The target is a 2Fe-2S iron-sulfur cluster binding domain-containing protein from Paenibacillaceae.

Target sequence: MSGNRRVTFLPEERSIEVRPGTTLLDASKRARVAVRTRCDGMASCLMCKVNVDPDQAAALQEPTPAEKRMLGGLLGQGIRLSCQARVKADVTVTVPEDPLKSVIRQKLAEQQREKDELW

Starting minibinder sequence: SNYDFTAMSADEMARVLLSLSVDGLEAAVRQIDRAAEENDWNENPEMDRRVALGFRLFFREAFGEEVARFMREEGYDGLSMFTAFRDYVRQLR

Co-folded model of the target and the binder:
């Protein structure tokens, strides 16, 4: 029996057990944690960025050539492309806040102010 | 009411969601989340695209074309649209 590896996604606090070598993007889909992508894992965009504490860098396979090209110095900050980064050991991954969440919050506040002003 | 949002067209999904009270929207979140667990709609490309379009049509009517265009341009699929919808509903409370 092969061992599985636990990937935990923050801030959702959802976990999934996957085989070694699974990409973080595939793990996120199985865990039903949204990670945006435009390039469908082709490593030609930066939308699928996630953050892994540098102390856990060894829990992922080494950055791919595509990650080195696209991320550069961001790799030193623990940023990885979820479509490229493959699991080696148990790891905790932080998904950046969706910018749409703040846009919607602002629109709701605007709509509420408009209602209040009419009354 | 108990809706099967994964069996609807995108237009019907949007119409239903726009008709719901806050309590109804909270129920819809639970129903869609359950459907993802039971039939993995978010791993079925055709179903995922239909659900994503349904949410985008909802957000267009609720917040305008600028928000819908942002979602289209920023790589939102059905799962990421659902997550945005769930977060929106939570903000209503």

All structures here are computed rather than measured, so read every effect on binding as a prediction.

## Round 1: position 88

In helix 5 of the binder, Tyr88 rests against the target's Ile104 and Leu108. Can Tyr88Trp be regarded as beneficial for engaging the target?

No, it is predicted to be highly detrimental, and the starting design remains the parent, the design on which substitutions are made. The variant cannot be placed reliably on the target, perhaps because tryptophan is too bulky here.

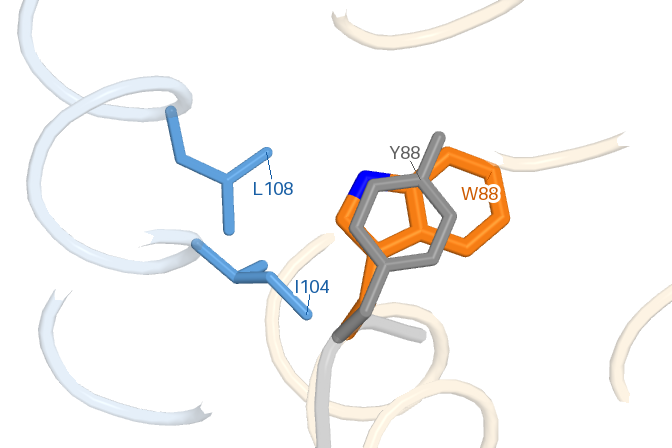
Tyr88Trp beside target Ile104 and Leu108, with the old side chain gray, the new one orange and target residues blue. The close-ups each come from a single predicted structure, whose polar contacts are dashed; a bond that most other predictions lack is treated as absent in the text.

## Round 2: positions 70 and 79

The binder's Phe70, in helix 4, touches target Leu100, while its Leu79, in helix 5, lies against target Arg32, Val33 and Ala34. Is there any binding benefit from Phe70Leu/Leu79Tyr?

None. The pair is a predicted liability and is dropped. No dependable bound structure emerges to show which substitution is responsible.

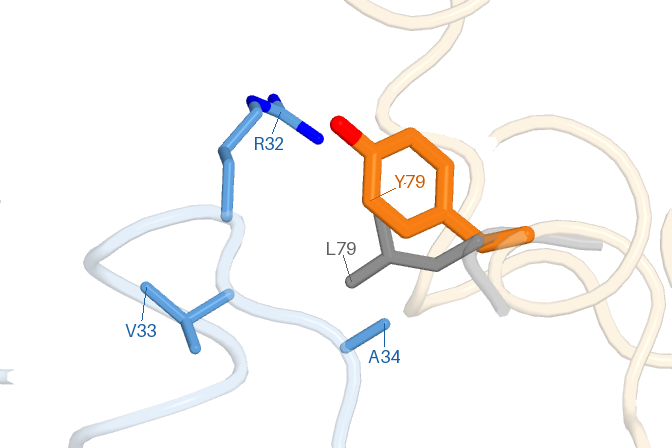
Leu79Tyr near target Arg32, Val33 and Ala34.

## Round 3: position 63

Phe63, in binder helix 3, meets a target helix at Ile104, Lys107, Leu108 and Gln111. Does Phe63Leu push affinity up or down?

Up, according to the prediction, and this variant becomes the parent. Leu63 keeps only the contacts with target Ile104 and Lys107. A smaller, more flexible hydrophobic side chain may fit the helix better even while touching less of it.

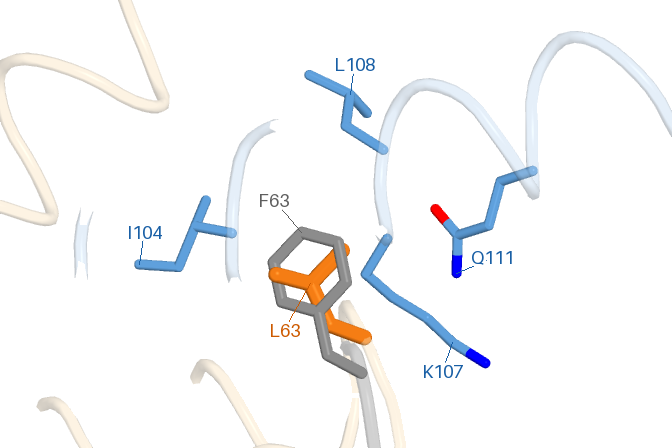
Phe63Leu with target Ile104, Lys107, Leu108 and Gln111.

## Round 4: position 79

Leu79Val shortens the binder side chain lying along target Arg32, Val33 and Ala34. Is it an improvement or a regression?

Neither; predicted binding is on par, and the parent stays. Val79 reaches only Arg32, but new contacts elsewhere may compensate, including a salt bridge from binder Asp33 to target Arg14.

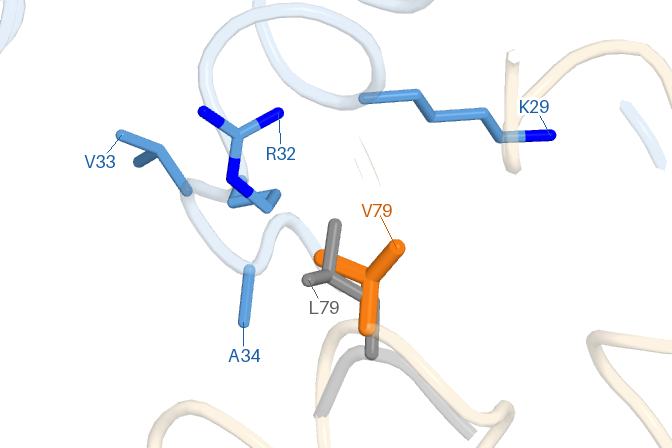
Leu79Val beside target Lys29, Arg32, Val33 and Ala34.

## Round 5: positions 79 and 86

Binder Leu79 covers the target's Arg32 loop. Further along helix 5, Arg86 forms a salt bridge with target Glu12, close to the like charge of target Arg14. What does Leu79Gly/Arg86Glu do to binding?

It weakens modelled binding and is set aside. Neither new residue holds a steady target contact. Glycine offers no side chain for packing and glutamate may repel Glu12, so either could be at fault.

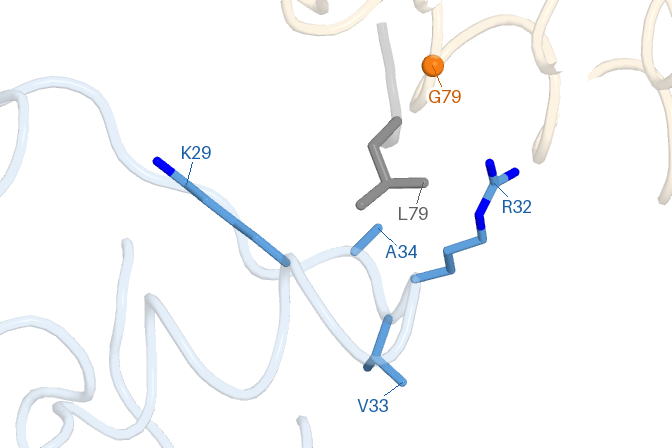
Leu79Gly with target Lys29, Arg32, Val33 and Ala34.

## Round 6: position 67

Val67, in binder helix 4, leans on target Lys107. Is the Val67Tyr variant a stronger binder?

No, it is predicted to be weaker, and valine stays. Tyr67 keeps the Lys107 contact and adds target Val103, so the contacts do not explain the loss.

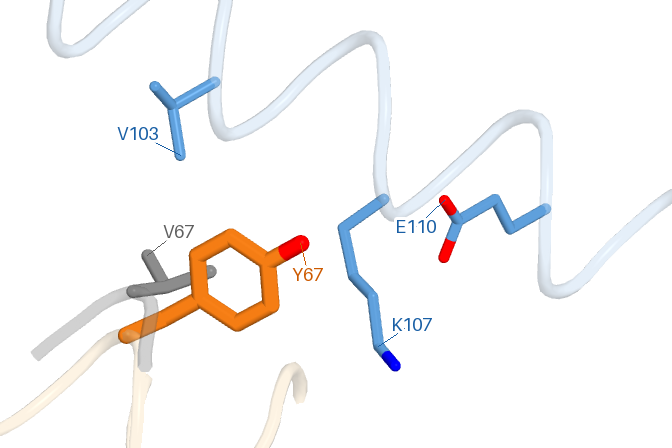
Val67Tyr among target Val103, Lys107 and Glu110.

## Round 7: position 63

The parent's Leu63 sits against target Ile104 and Lys107. Can Leu63Ser be considered beneficial?

No, the computed effect is severely detrimental, so leucine is kept. The variant has no trustworthy bound arrangement. Small, polar serine probably loses the hydrophobic packing that both leucine and phenylalanine supply.

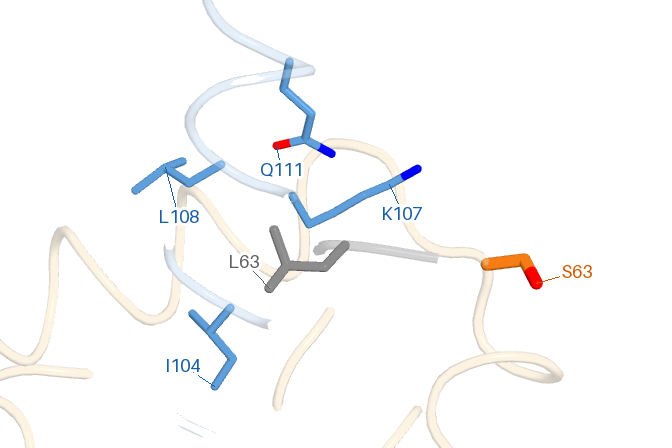
Leu63Ser laid onto the parent's pose, with target Ile104, Lys107, Leu108 and Gln111.

## Round 8: positions 74 and 79

Glu74, in binder helix 4, makes a salt bridge and a backbone hydrogen bond with target Arg36, while binder Leu79 touches the target's Arg32 loop. Does Glu74Gln/Leu79Lys bring any benefit?

None. It is a major predicted liability, yields no reliable complex and is discarded. Removing a negative charge and adding a positive one may both be unfavorable near these arginines.

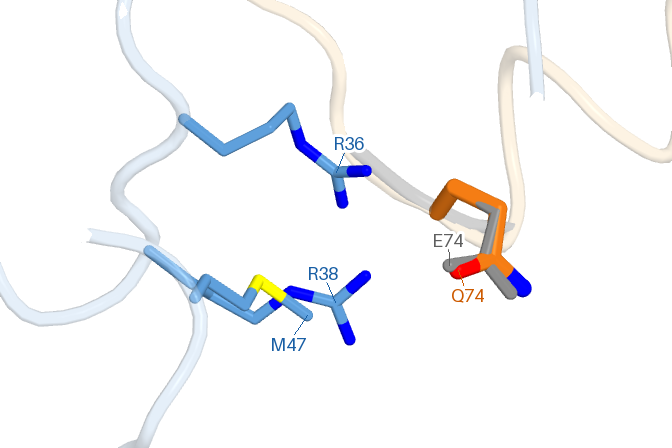
Glu74Gln laid onto the parent's pose, near target Arg36, Arg38 and Met47.

## Round 9: positions 79 and 83

Binder Leu79 contacts target Arg32, Val33 and Ala34, and Thr83, a turn along helix 5, also touches Ala34. Would you expect Leu79Ile/Thr83Ser to move affinity up or down?

Up, by a large predicted margin, making this the new parent. Ile79 rests on Arg32, as binder Trp41 now does, and Ser83 hydrogen-bonds to target Glu12 and Lys101. These polar bonds and the added packing around Arg32 plausibly help, though neither substitution can be credited alone.

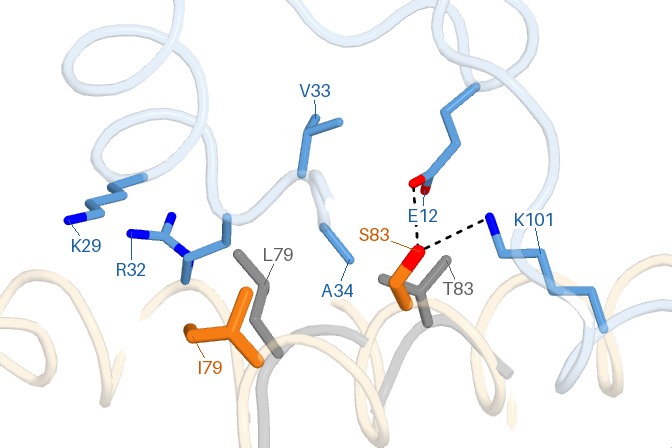
Leu79Ile/Thr83Ser with target Glu12, Lys29, Arg32, Val33, Ala34 and Lys101.

## Round 10: position 33

Asp33, in binder helix 2, forms salt bridges with target Arg14 and Arg32. Is Asp33Ile an improvement or a regression?

A steep regression in predicted binding, so aspartate stays. Ile33 makes no lasting target contact, and binder Trp41, Ile79 and Phe82 all lose Arg32. The negative charge may hold that arginine where other residues can pack around it.

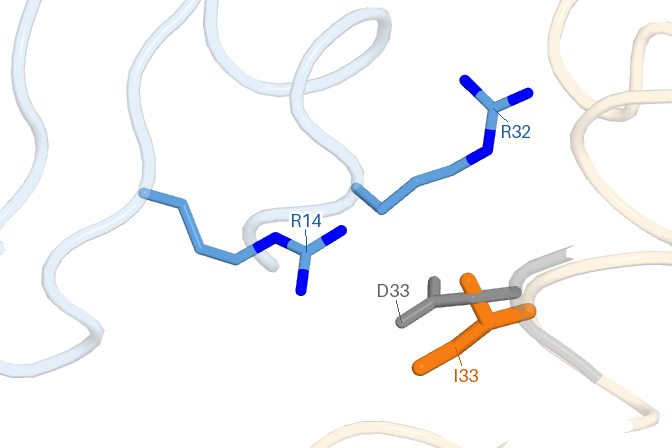
Asp33Ile beside target Arg14 and Arg32.

## Round 11: positions 79 and 88

The binder's Ile79 touches target Arg32, and its Tyr88 touches target Ile104 and Leu108. What does Ile79Glu/Tyr88Phe do to binding?

It greatly weakens computed binding and is not kept. Phe88 preserves the tyrosine's packing and Glu79 touches target Arg32 and Ala34, but binder Trp41 and Phe82 part from Arg32. This casts suspicion on the charge at position 79, although the missing tyrosine hydroxyl could also matter.

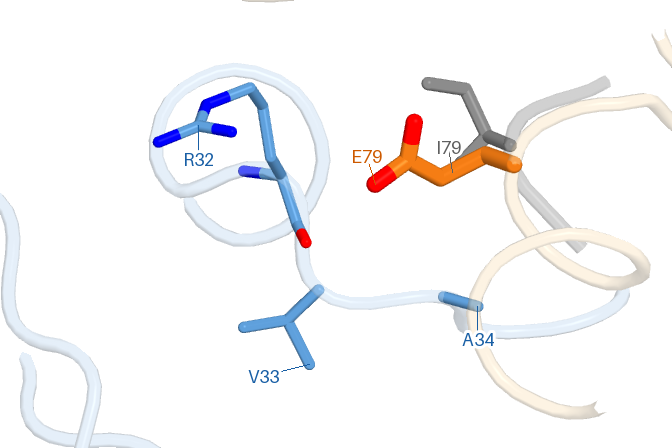
Ile79Glu near target Arg32, Val33 and Ala34.

## Round 12: positions 82 and 83

In binder helix 5, Phe82 lies against target Arg32, and Ser83 hydrogen-bonds to target Glu12 and Lys101. Does Phe82Leu/Ser83Asn make a stronger binder?

No, it is expected to be much weaker, and the parent stands. Leu82 has no steady hold on the target, while Asn83 trades the hydrogen bonds for contact with target Ala34. Either loss could account for the decline.

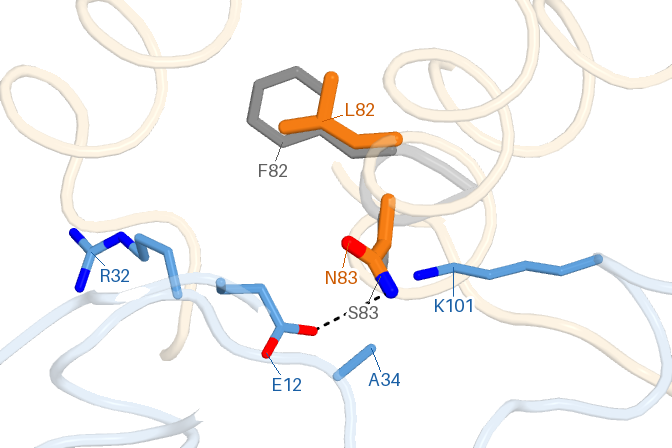
Phe82Leu/Ser83Asn with target Glu12, Arg32, Ala34 and Lys101.

## Round 13: positions 86 and 91

Binder Arg86 pairs with the target's Glu12, lies against its Arg14 and hydrogen-bonds to its Arg32 backbone. Gln91, also in binder helix 5, touches target Arg105. Is Arg86Met/Gln91Asn beneficial?

No, it is strongly detrimental in the prediction and is dropped. Asn91 still reaches Arg105, but Met86 only grazes Arg14 and Arg32, and binder Ser83 loses its bond to Glu12. Disruption of this polar network is a likely cause, though the substitutions are not tested separately.

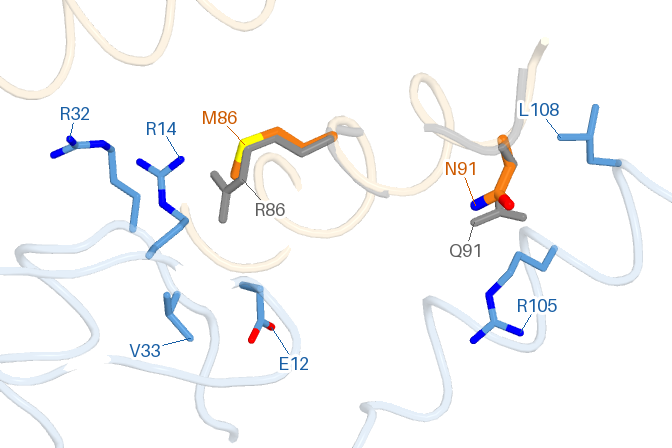
Arg86Met/Gln91Asn with target Glu12, Arg14, Arg32, Val33, Arg105 and Leu108.

## Round 14: position 70

In the current parent, Phe70 contacts target Leu100 and Val103. Is anything gained from Phe70Ile?

No benefit and no harm are predicted, so the parent is unchanged. Ile70 merely brushes Val103, and binder Glu66 gains a salt bridge with target Lys107. The ring may contribute little, or the bridge may offset its loss.

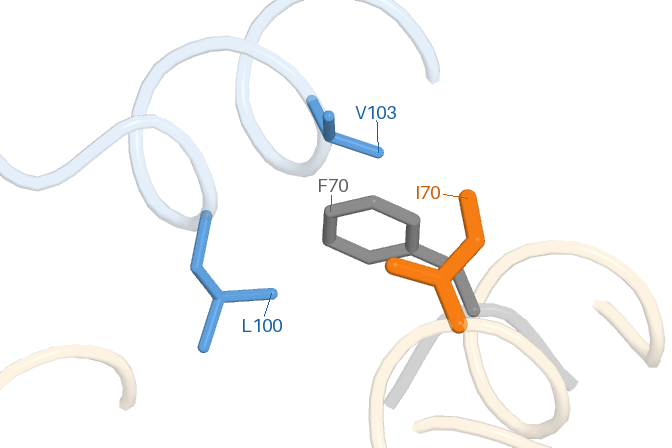
Phe70Ile beside target Leu100 and Val103.

## Round 15: positions 33 and 42

Binder Asp33 pairs with target Arg14 and Arg32, and Asn42, in a binder loop, hydrogen-bonds to the backbone of target Lys29. Which way does Asp33Tyr/Asn42Trp push affinity?

Far down in the prediction, and the pair is rejected. Tyr33 only skims Arg14. Trp42 reaches Arg32, but binder Ala36, Trp41 and Phe82 lose it. As in round 10, removing the negative charge may unsettle this patch, while the tryptophan's share is unknown.

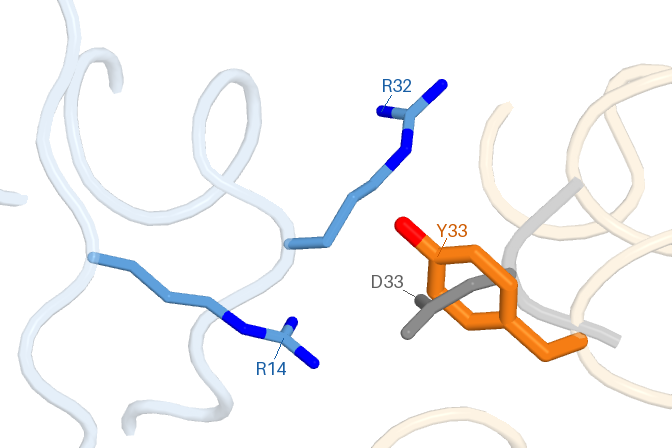
Asp33Tyr near target Arg14 and Arg32.

## Round 16: position 41

The binder's loop residue Trp41 rests on target Arg32. Does Trp41Asp improve on the parent or fall behind it?

It falls far behind in modelled binding, so tryptophan stays. Despite its complementary charge, Asp41 finds no stable target partner, and binder Asp33 and Glu37 lose their salt bridges to Arg32. An aromatic face may steady the arginine in a way that another acid cannot.

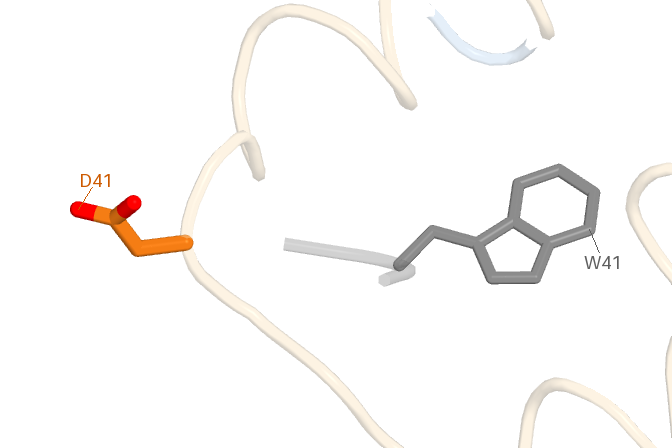
Trp41Asp with the parent laid onto the new pose, where no target residue is close enough to draw.

## Round 17: position 70

Phe70Leu replaces the binder ring that touches target Leu100 and Val103. What does it do to binding?

Nothing notable; predicted binding holds steady, and the parent is retained. Leu70 keeps the Val103 contact, and binder Glu66 again pairs with target Lys107. This hints that Leu79Tyr drives the loss in round 2, although the parent there is different.

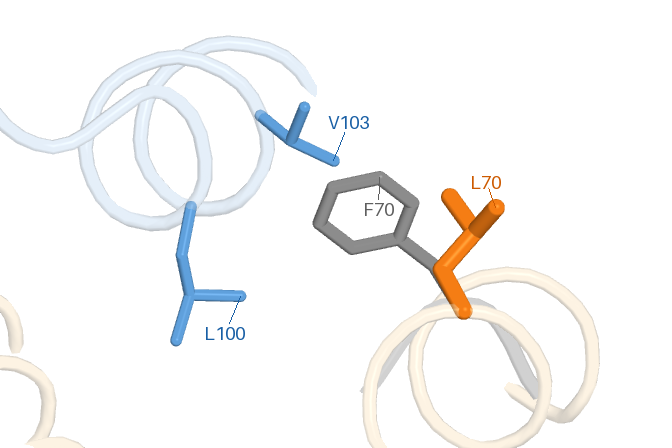
Phe70Leu with target Leu100 and Val103.

## Round 18: positions 33 and 82

Binder Asp33 bridges target Arg14 and Arg32, and binder Phe82 flanks Arg32. Is the Asp33Tyr/Phe82Trp variant a stronger binder?

No, it is predicted to be far weaker and is not kept. Tyr33 touches Arg32 but cannot form salt bridges, Trp82 makes no steady target contact, and binder Ala36, Trp41 and Ile79 lose Arg32. Lost charge, added bulk or both may be responsible.

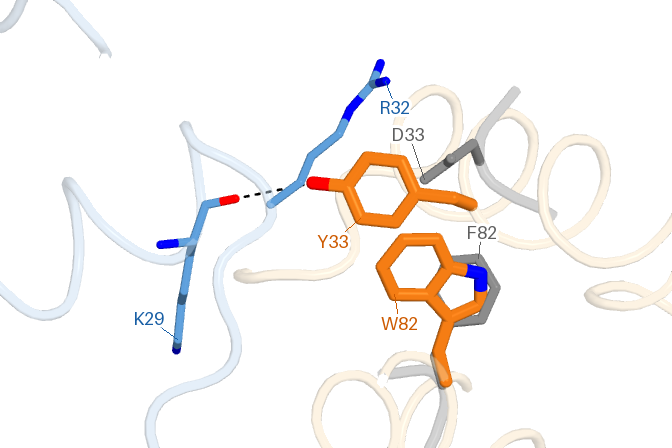
Asp33Tyr/Phe82Trp with the parent laid onto the new pose, near target Lys29 and Arg32.

The best design overall comes from round 9. It carries Phe63Leu/Leu79Ile/Thr83Ser and is predicted to bind far better than the starting design, with a confidently modelled interface.

Final sequence: SNYDFTAMSADEMARVLLSLSVDGLEAAVRQIDRAAEENDWNENPEMDRRVALGFRLFFREALGEEVARFMREEGYDGISMFSAFRDYVRQLR

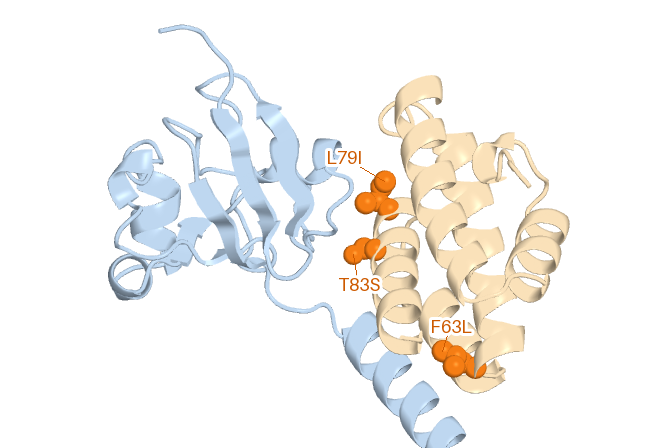
The final complex, with the target pale blue, the binder pale orange and the side chains that differ from the start as orange spheres.

The predictions favor a binder that surrounds target Arg32 with both negative charge, from Asp33 and Glu37, and nonpolar packing, from Trp41, Ile79 and Phe82. A branched aliphatic side chain suits binder position 79, whereas variants with glycine, tyrosine or a charge there fare worse, always alongside another substitution. Nearby, they favor binder Ser83 and Arg86 as polar partners for target Glu12, again on evidence from paired substitutions.

Along the target helix bearing Ile104 and Leu108, the predictions favor a medium-sized hydrophobic leucine at binder position 63, valine at 67 and tyrosine at 88, while position 70 accepts phenylalanine, leucine or isoleucine. They argue against serine at 63, larger side chains at 67 or 88, and giving up either the acid at 33 or the aromatic ring at 41.